# Reshaping a nanobody against a YdhG-like protein

The nanobody covers a patch of strands and loops on a YdhG-like domain-containing protein from Symbiodiniaceae. This surface mixes aromatic and aliphatic side chains with several glycines and an arginine.

Target sequence: MPAMTEITKGLTVQKLLSDVQPDSKRADMSKIVAMFKKHSKEIHVYGGSIIGAGKMLYQSKSQKPYNWLQCGVAARASNITMYFGCIFKLTDKEVKKIGPKCTHGVGCLHFKSLEEVNLTALEALMKRAFAVKEFIAPGAKAPATHKRPASNVMKTQLKTKK

Starting nanobody: QVQLVQSGGGLVQAGGSLRLSCAASVRISSIADFGWYRQAPGKQRELVADINSNGSAGYADSGKGRFTISRDNAKNTVYLQMNRLKPEDTAVYYCHAILPRGNFRAAWGQGTQVTVSS

Folding the sequences together gives this model.
């Protein structure tokens, strides 16, 4: 299987988790990693800071296609941030379903603790992300050996095929 | 492919101040999450401060109240203002960026030495 070039050698998920402070954030991070394990066998540390799960083929407009994470999580000083590789843009409505105190950026979700989060809604979002095996950015050329995805979840298809 | 170029740093007496800068090679500051890490000899790299794309900032206890992270999206640059420096702040400081989807890569600056003498 092709390896992602951003996987951090010598840094395991367990080591990264053990360094998270305070204990409550570490517990939240561990719970999110447990949710990742329900959906993927592929879990690695990316870029020295992101625990990433799953594998999708990402085709950008300007770069060769590469394998990338489907969901990621990082412990930040001010919050916990989740990254969704297949989700082009979170909407205010989707974020409010997860929690009224949650905020978002481009392809990411921020919250201070899982106590602020509807876990059922969060897991539903994660399942949608884990269902996407390929993402072709608008205007990118599909590789010659690359099959067209059955759905482009990055559009409105994130309304959930089960 | 994204390069983070750091400036600032150097030698300063205890109680002094330094401002670290981190400029990205491409326009990413409005969409990227940034952080500052440091690594002292024989220690692991530790998070110092971060600022997400929506402007929310956070600080590790070691610099809380003394350090301020800020971003200037027009200049594509992130700053760490460090005041009331202590010898314990001596380390190599690294700028870090997490890019949005499709480029969820960590980009690291080259590092800058901060040395605080007593």
């Amino acid at each position: 299987m092709p390896a992602m070039t951003e996987i951090t050698k010598g840094l395991t998920v367990q080591k990264l988790l053990s360094d998270v402070q305070p204990d409550s954030k570490r517990a939240d991070m561990s719970k999110i990693v447990a949710m990742f394990k329900k959906h993927s066998k592929e879990i690695h540390v990316y870029g020295g800071s992101i625990i990433g799960a799953g594998k999708m083929l990402y085709q950008s407009k300007s770069q060769k296609p590469y394998n990338w994470l489907q969901c990621g999580v990082a412990a930040r000083a001010s919050n916990i941030t989740m990254y969704f590789g297949c989700i082009f843009k979170l909407t205010d409505k989707e974020v409010k379903k997860i929690g009224p105190k949650c905020t978002h950026g481009v392809g990411c979700l921020h919250f201070k603790s899982l106590e602020e989060v509807n876990l059922t809604a969060l897991e539903a979002l994660m399942k949608r992300a884990f269902a996407v095996k390929e993402f072709i950015a608008p205007g990118a050329k599909a590789p010659a050996t690359h099959k067209r995805p059955a759905s482009n979840v990055m559009k409105t298809q994130l309304k959930t095929k089960k | 492919q994204v390069q983070l170029v750091q400036s600032g740093g150097g030698l300063v007496q205890a109680g002094g101040s330094l401002r670290l800068s981190c400029a990205a090679s491409v326009r990413i500051s409005s969409i990227a999450d940034f952080g500052w890490y440091r690594q002292a000899p024989g220690k692991q790299r530790e998070l110092v401060a971060d600022i997400n794309s929506n402007g929310s900032a956070g600080y590790a206890d070691s610099g809380k109240g003394r350090f301020t992270i800020s971003r200037d999206n027009a200049k594509n640059t992130v700053y760490l203002q460090m005041n009331r420096l202590k010898p314990e702040d001596t380390a190599v400081y690294y700028c870090h960026a997490i890019l949005p989807r499709g480029n969820f890569r960590a980009a690291w600056g080259q590092g800058t030495q901060v040395t605080v003498s007593s």

Numbering runs sequentially along each chain, with no antibody scheme. At the start, the binder's CDR1, CDR2 and framework meet target Arg76, while CDR3 covers the area around target Tyr83. All structures here are modeled, so every effect on binding is a prediction rather than a measurement. Each mutant is compared with the parent sequence, the best design up to that point.

## p.Asn103Ser/p.Phe104Thr

In CDR3, Asn103 grazes target Tyr66, and Phe104 rests against target Trp68, Tyr83, Phe84, Gly85 and Gly107. Can you order this mutant without worrying about losing binding?

Result: No, predicted binding drops, and the parent stays. Ser103 hydrogen-bonds to target Tyr66, while Thr104 touches target Tyr83 and makes a backbone hydrogen bond to target Trp68. These bonds probably cannot replace the ring's broad contact.

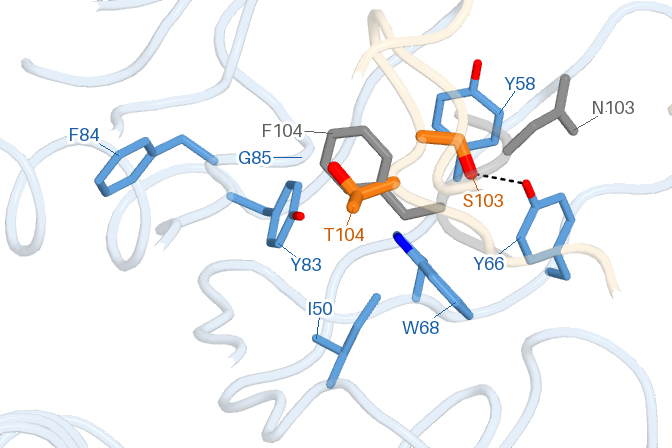
Substitutions p.Asn103Ser/p.Phe104Thr near target Tyr66, Trp68 and Tyr83, with old side chains gray, new ones orange and target residues blue. The close-ups each come from a single predicted structure, whose polar contacts are dashed; the text goes by what most predictions agree on, which may be fewer bonds.

## p.Gly58Phe/p.Ile98Phe

Gly58 in CDR2 brushes target Ala77 and Ser78, and Ile98 in CDR3 sits against target Ile50 and Tyr83. What do two phenylalanines do to affinity?

Result: They lower predicted affinity sharply. The mutant cannot be placed reliably on the target, perhaps because one or both rings lack room.

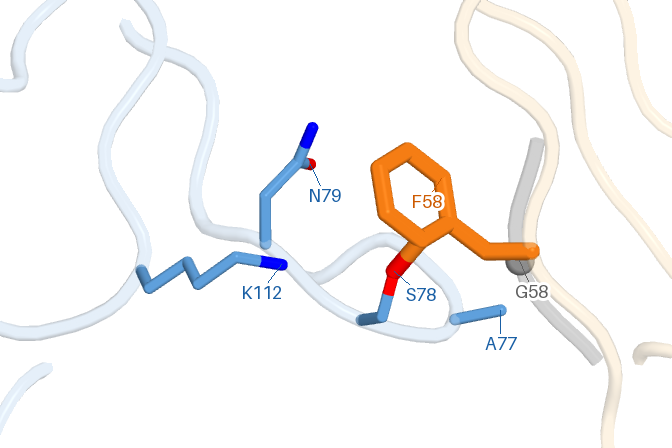
Substitution p.Gly58Phe beside target Ala77, Ser78 and Asn79.

## p.Asp50Tyr/p.Ser53Arg

In CDR2, Asp50 forms a salt bridge with target Arg76 and a hydrogen bond to the backbone of target Ala77. Ser53 has no lasting contact. Does this pair damage binding?

Result: It does; modeled binding suffers badly, and no trustworthy complex emerges. Added bulk or a more positive charge near target Arg76 could be responsible.

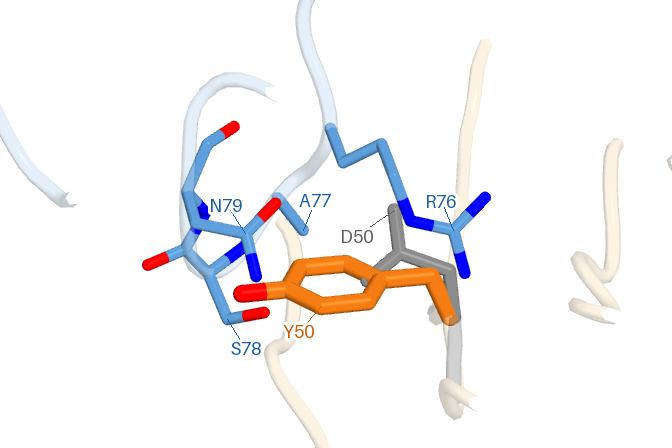
Substitution p.Asp50Tyr, overlaid on the parent's pose, near target Arg76 and Ala77.

## p.Asn52Leu

Asn52 in CDR2 only skims target Arg76, Asn79 and His110. Can you swap in leucine without losing binding?

Result: Yes, binding is expected to hold steady, though the substitution is not kept. Leu52 settles against target His110, while binder Ile51 loses its backbone hydrogen bond to target Arg76. The gain and loss may cancel.

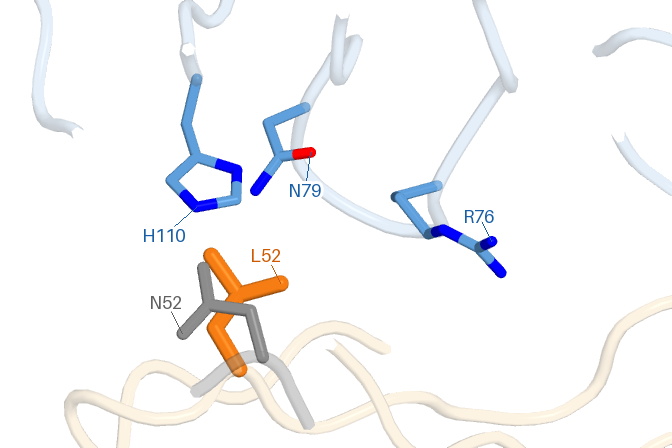
Substitution p.Asn52Leu with target Arg76, Asn79 and His110.

## p.Asn103Gly

Asn103 in CDR3 makes only glancing contact with target Tyr66. What does removing its side chain do to affinity?

Result: It raises predicted affinity, and this mutant becomes the parent sequence. Gly103 makes a backbone hydrogen bond to target Trp68, and binder Arg105 now leans on target Tyr66. Glycine's flexibility probably lets the loop fit more closely.

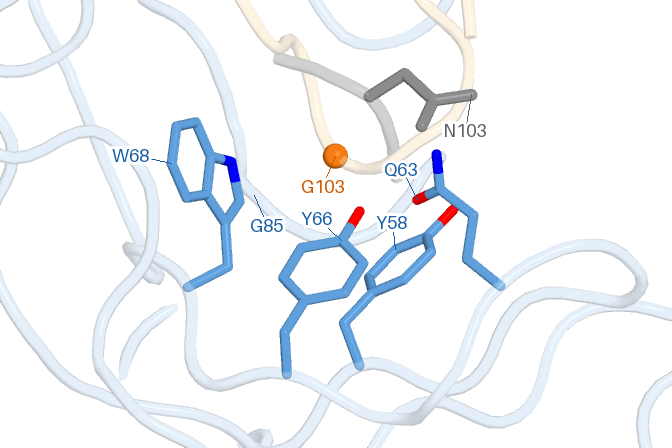
Substitution p.Asn103Gly near target Tyr58, Tyr66 and Trp68.

## p.Ile51Phe/p.Phe104Gly

Ile51 in CDR2 has a backbone hydrogen bond to target Arg76. Phe104 in CDR3 now lies against target Tyr83, Val106, Gly107 and Cys108. Do these substitutions harm binding?

Result: They do; predicted binding falls steeply, with no dependable placement. Deleting the ring likely empties a hydrophobic contact, although extra bulk at position 51 may also hurt.

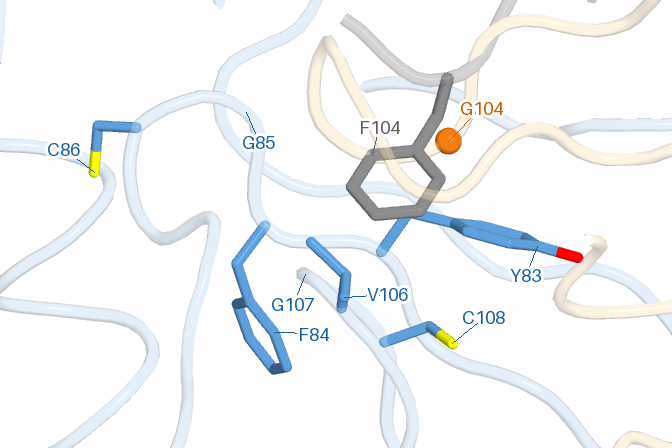
Substitution p.Phe104Gly beside target Tyr83, Val106, Gly107 and Cys108.

## p.Asn52Leu/p.Ser56Arg

In CDR2, Asn52 lightly touches target Arg76, Asn79 and His110, and Ser56 just reaches target Ser78. Is this pair safe to order?

Result: Yes, computed binding stays about level, and the parent is retained. Leu52 again meets target His110, while Arg56 finds no stable partner, which suggests it adds little.

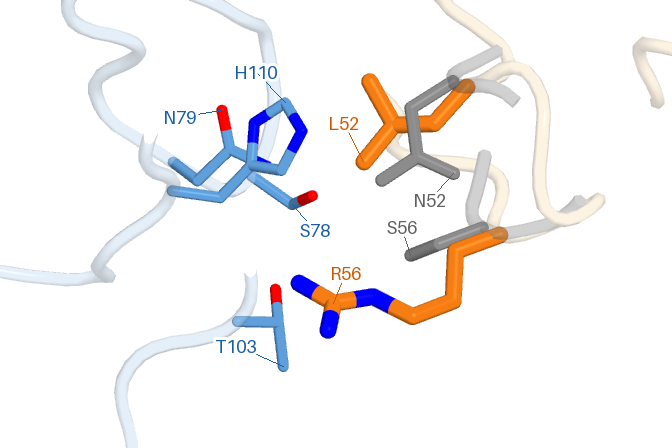
Substitutions p.Asn52Leu/p.Ser56Arg near target Ser78, Asn79 and His110.

## p.Pro100Ala/p.Phe104Leu

In CDR3, Pro100 rests on target Val106, and Phe104 covers target Tyr83 and Val106 through Cys108. How do smaller side chains affect affinity?

Result: They lower predicted affinity. Ala100 keeps only faint contacts, and Leu104 lies against target Ile50, Trp68, Leu69 and Tyr83. Binder His96 gains a hydrogen bond to the backbone of target Gly47, but binder Gly103 loses its bond to target Trp68. The loop seems to settle less favorably.

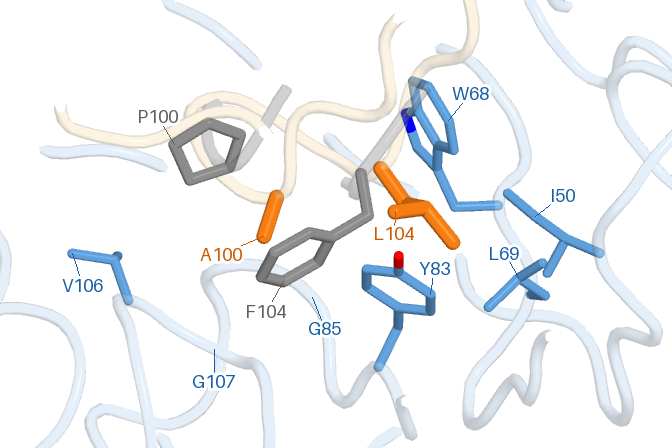
Substitutions p.Pro100Ala/p.Phe104Leu with target Ile50, Trp68, Tyr83 and Val106.

## p.Ile98Ser/p.Phe104Met

Ile98 and Phe104 in CDR3 share target Tyr83. The first also touches target Ile50, and the second target Val106 through Cys108. Does replacing both damage binding?

Result: It does; modeled binding suffers severely, and the nanobody shifts. Ser98 merely grazes target Arg76, as Met104 does target Glu6. Binder Phe34 and Asp50 lose their hydrogen bond and salt bridge to target Arg76, and binder Gly103 switches its backbone bond from target Trp68 to Tyr66. The original hydrophobic pair probably anchors the loop.

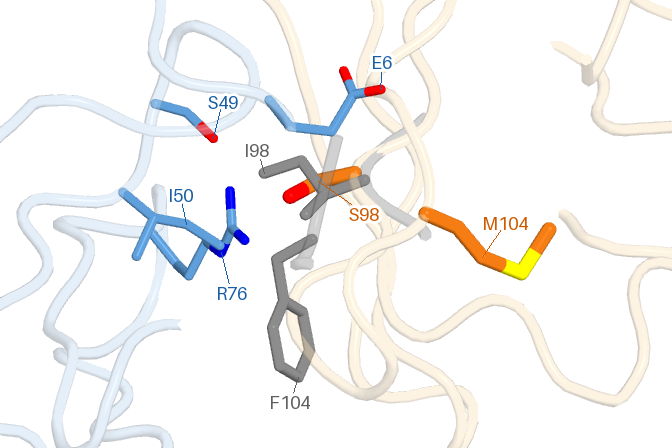
Substitutions p.Ile98Ser/p.Phe104Met, with the parent overlaid on the mutant, near target Glu6, Ile50 and Arg76.

## p.Asp33Leu/p.Phe104Val

Asp33 in CDR1 touches target Arg76 and hydrogen-bonds to target Tyr83, which Phe104 in CDR3 also contacts. Can you make both changes and keep binding?

Result: No, binding is predicted to drop greatly, with no convincing docked arrangement. Leucine cannot supply aspartate's hydrogen bond, and valine lacks the ring's reach, so either could contribute.

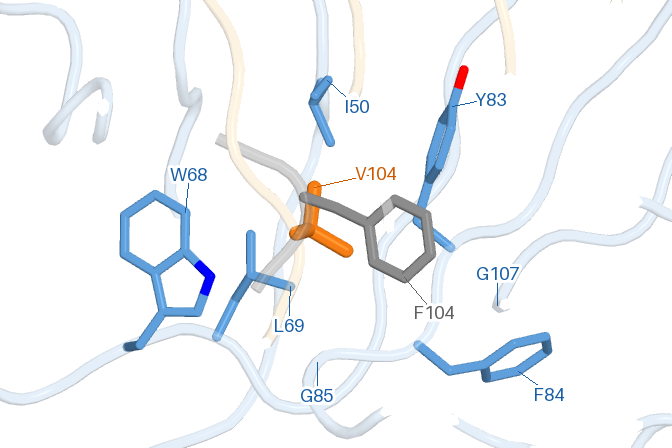
Substitution p.Phe104Val near target Trp68, Tyr83 and Gly107.

## p.Phe34Ile/p.Asn52Leu

Phe34 in CDR1 makes a backbone hydrogen bond to target Arg76, and Asn52 in CDR2 skims target Arg76, Asn79 and His110. What does this combination do to affinity?

Result: It raises computed affinity, and both substitutions join the parent sequence. Ile34 has no persistent target contact, Leu52 meets target His110, and binder His96 gains contact with target Ser49. Binder Arg105 leaves target Tyr66. Since Leu52 is neutral in earlier mutants, Ile34 or the pairing may help indirectly, but the contacts do not clearly explain the gain.

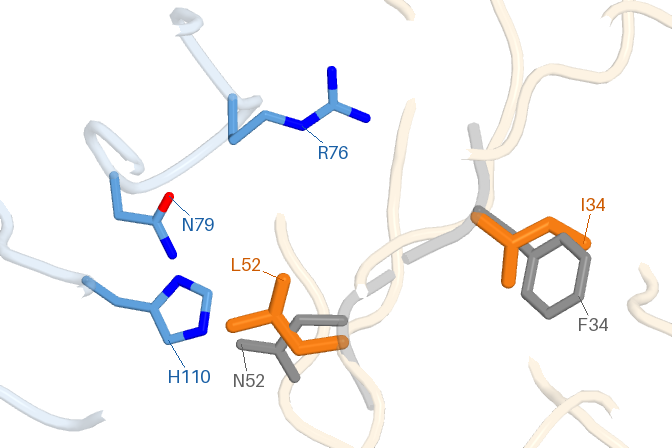
Substitutions p.Phe34Ile/p.Asn52Leu with target Arg76, Asn79 and His110.

## p.Ala57Ser/p.Gly103Lys

Ala57 in CDR2 brushes target Ser78, and Gly103 in CDR3 holds its backbone bond to target Trp68. Does this mutant weaken binding?

Result: It does; predicted binding suffers heavily. Ser57 still brushes target Ser78, and Lys103 touches target Tyr66 and Trp68, hydrogen-bonding to the tyrosine. However, binder His96 loses target Ser49, and binder Phe104 loses target Cys108. Fitting in the lysine may disturb the rest of CDR3.

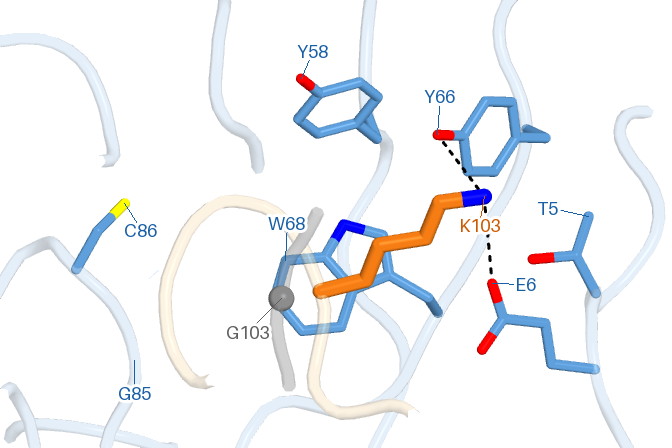
Substitution p.Gly103Lys near target Tyr58, Tyr66 and Trp68.

## p.Leu52Thr/p.Phe104Arg

Leu52 in CDR2 leans on target His110, and Phe104 in CDR3 nestles against target Tyr83, Gly85, Cys86, Gly107 and Cys108. Can you order this pair without risking binding?

Result: No, a large loss is predicted, and the binder's position becomes uncertain. Burying a charge in a mostly nonpolar site is probably costly, and threonine may add to the loss.

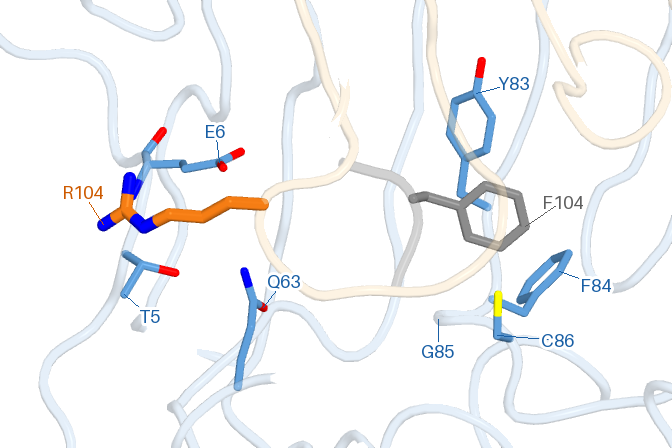
Substitution p.Phe104Arg, overlaid on the parent's pose, near target Tyr83, Gly85 and Cys86.

## p.Gly58Arg/p.Ile98Met

Gly58 in CDR2 just reaches target Ala77 and Ser78, while Ile98 in CDR3 presses against target Ile50 and Tyr83. What do longer side chains do to affinity?

Result: They lower modeled affinity drastically, leaving no reliable complex. As with the phenylalanines, position 58 may lack space, or position 98 may need a compact, branched shape.

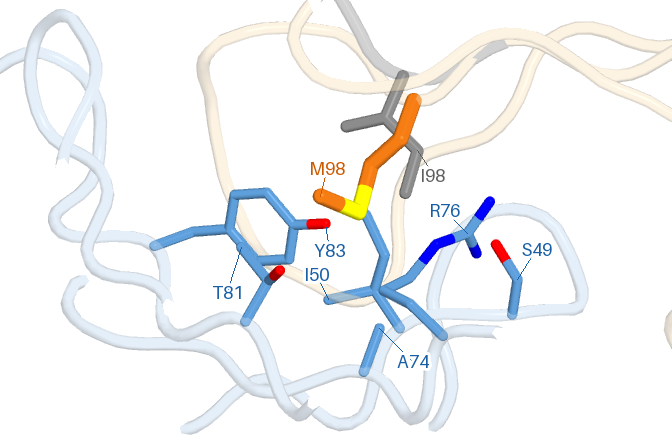
Substitution p.Ile98Met, overlaid on the parent's pose, beside target Ile50, Arg76 and Tyr83.

## p.Ile98Val/p.Ala106Val

In CDR3, Ile98 contacts target Ile50 and Tyr83, and Ala106 rests on target Gly47. Do two valines damage binding?

Result: They don't; predicted binding improves, and both are kept. Val98 retains both partners, while binder Val106 reaches target Ile50 as well as Gly47. Binder Leu52 adds contacts with target Arg76 and Asn79, and binder Ser53 hydrogen-bonds to the backbone of target Gly105, though binder Asp50 loses its salt bridge. Trimming one side chain while enlarging the other may improve the fit around target Ile50.

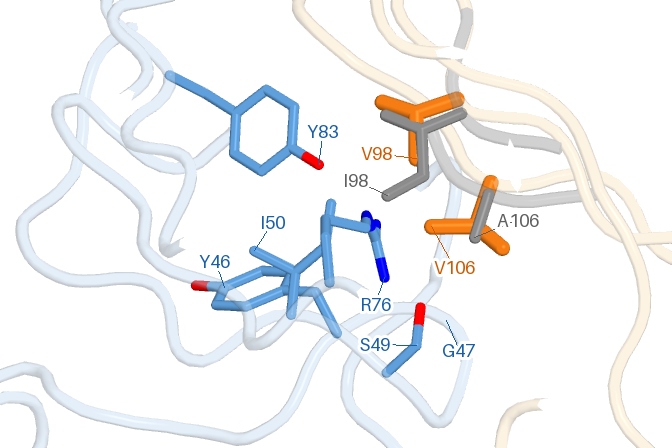
Substitutions p.Ile98Val/p.Ala106Val with target Gly47, Ile50 and Tyr83.

## What this target wants

The best design carries p.Phe34Ile/p.Asn52Leu/p.Ile98Val/p.Asn103Gly/p.Ala106Val and is predicted to bind far better than the starting nanobody.

Final sequence: QVQLVQSGGGLVQAGGSLRLSCAASVRISSIADIGWYRQAPGKQRELVADILSNGSAGYADSGKGRFTISRDNAKNTVYLQMNRLKPEDTAVYYCHAVLPRGGFRVAWGQGTQVTVSS

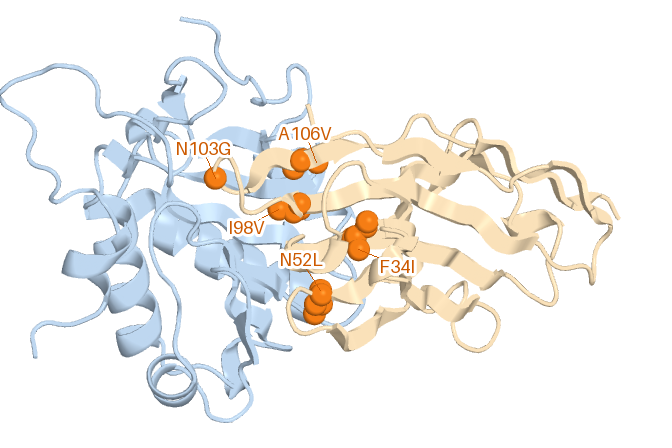
The final complex, with the target pale blue, the binder pale orange and side chains that differ from the start as orange spheres.

In CDR3, the predictions favor phenylalanine at 104 against target Tyr83 and nearby glycines, compact valines at 98 and 106 around target Ile50, and glycine at 103 for a backbone bond to target Trp68. Only the glycine's benefit is shown by a single substitution.

Around target Arg76, they favor keeping the binder's aspartates. In the final model Asp33 supplies the salt bridge and bonds to target Tyr83, while Asp50 bonds to the backbone of target Ala77. Leucine at 52, against target His110, is favored together with isoleucine at 34.

The changes to avoid are replacing binder Phe104 or either aspartate, adding bulk at 58, putting lysine at 103, and using phenylalanine, methionine or serine at 98. Each is tested only alongside another substitution, so its own share of the predicted loss remains uncertain.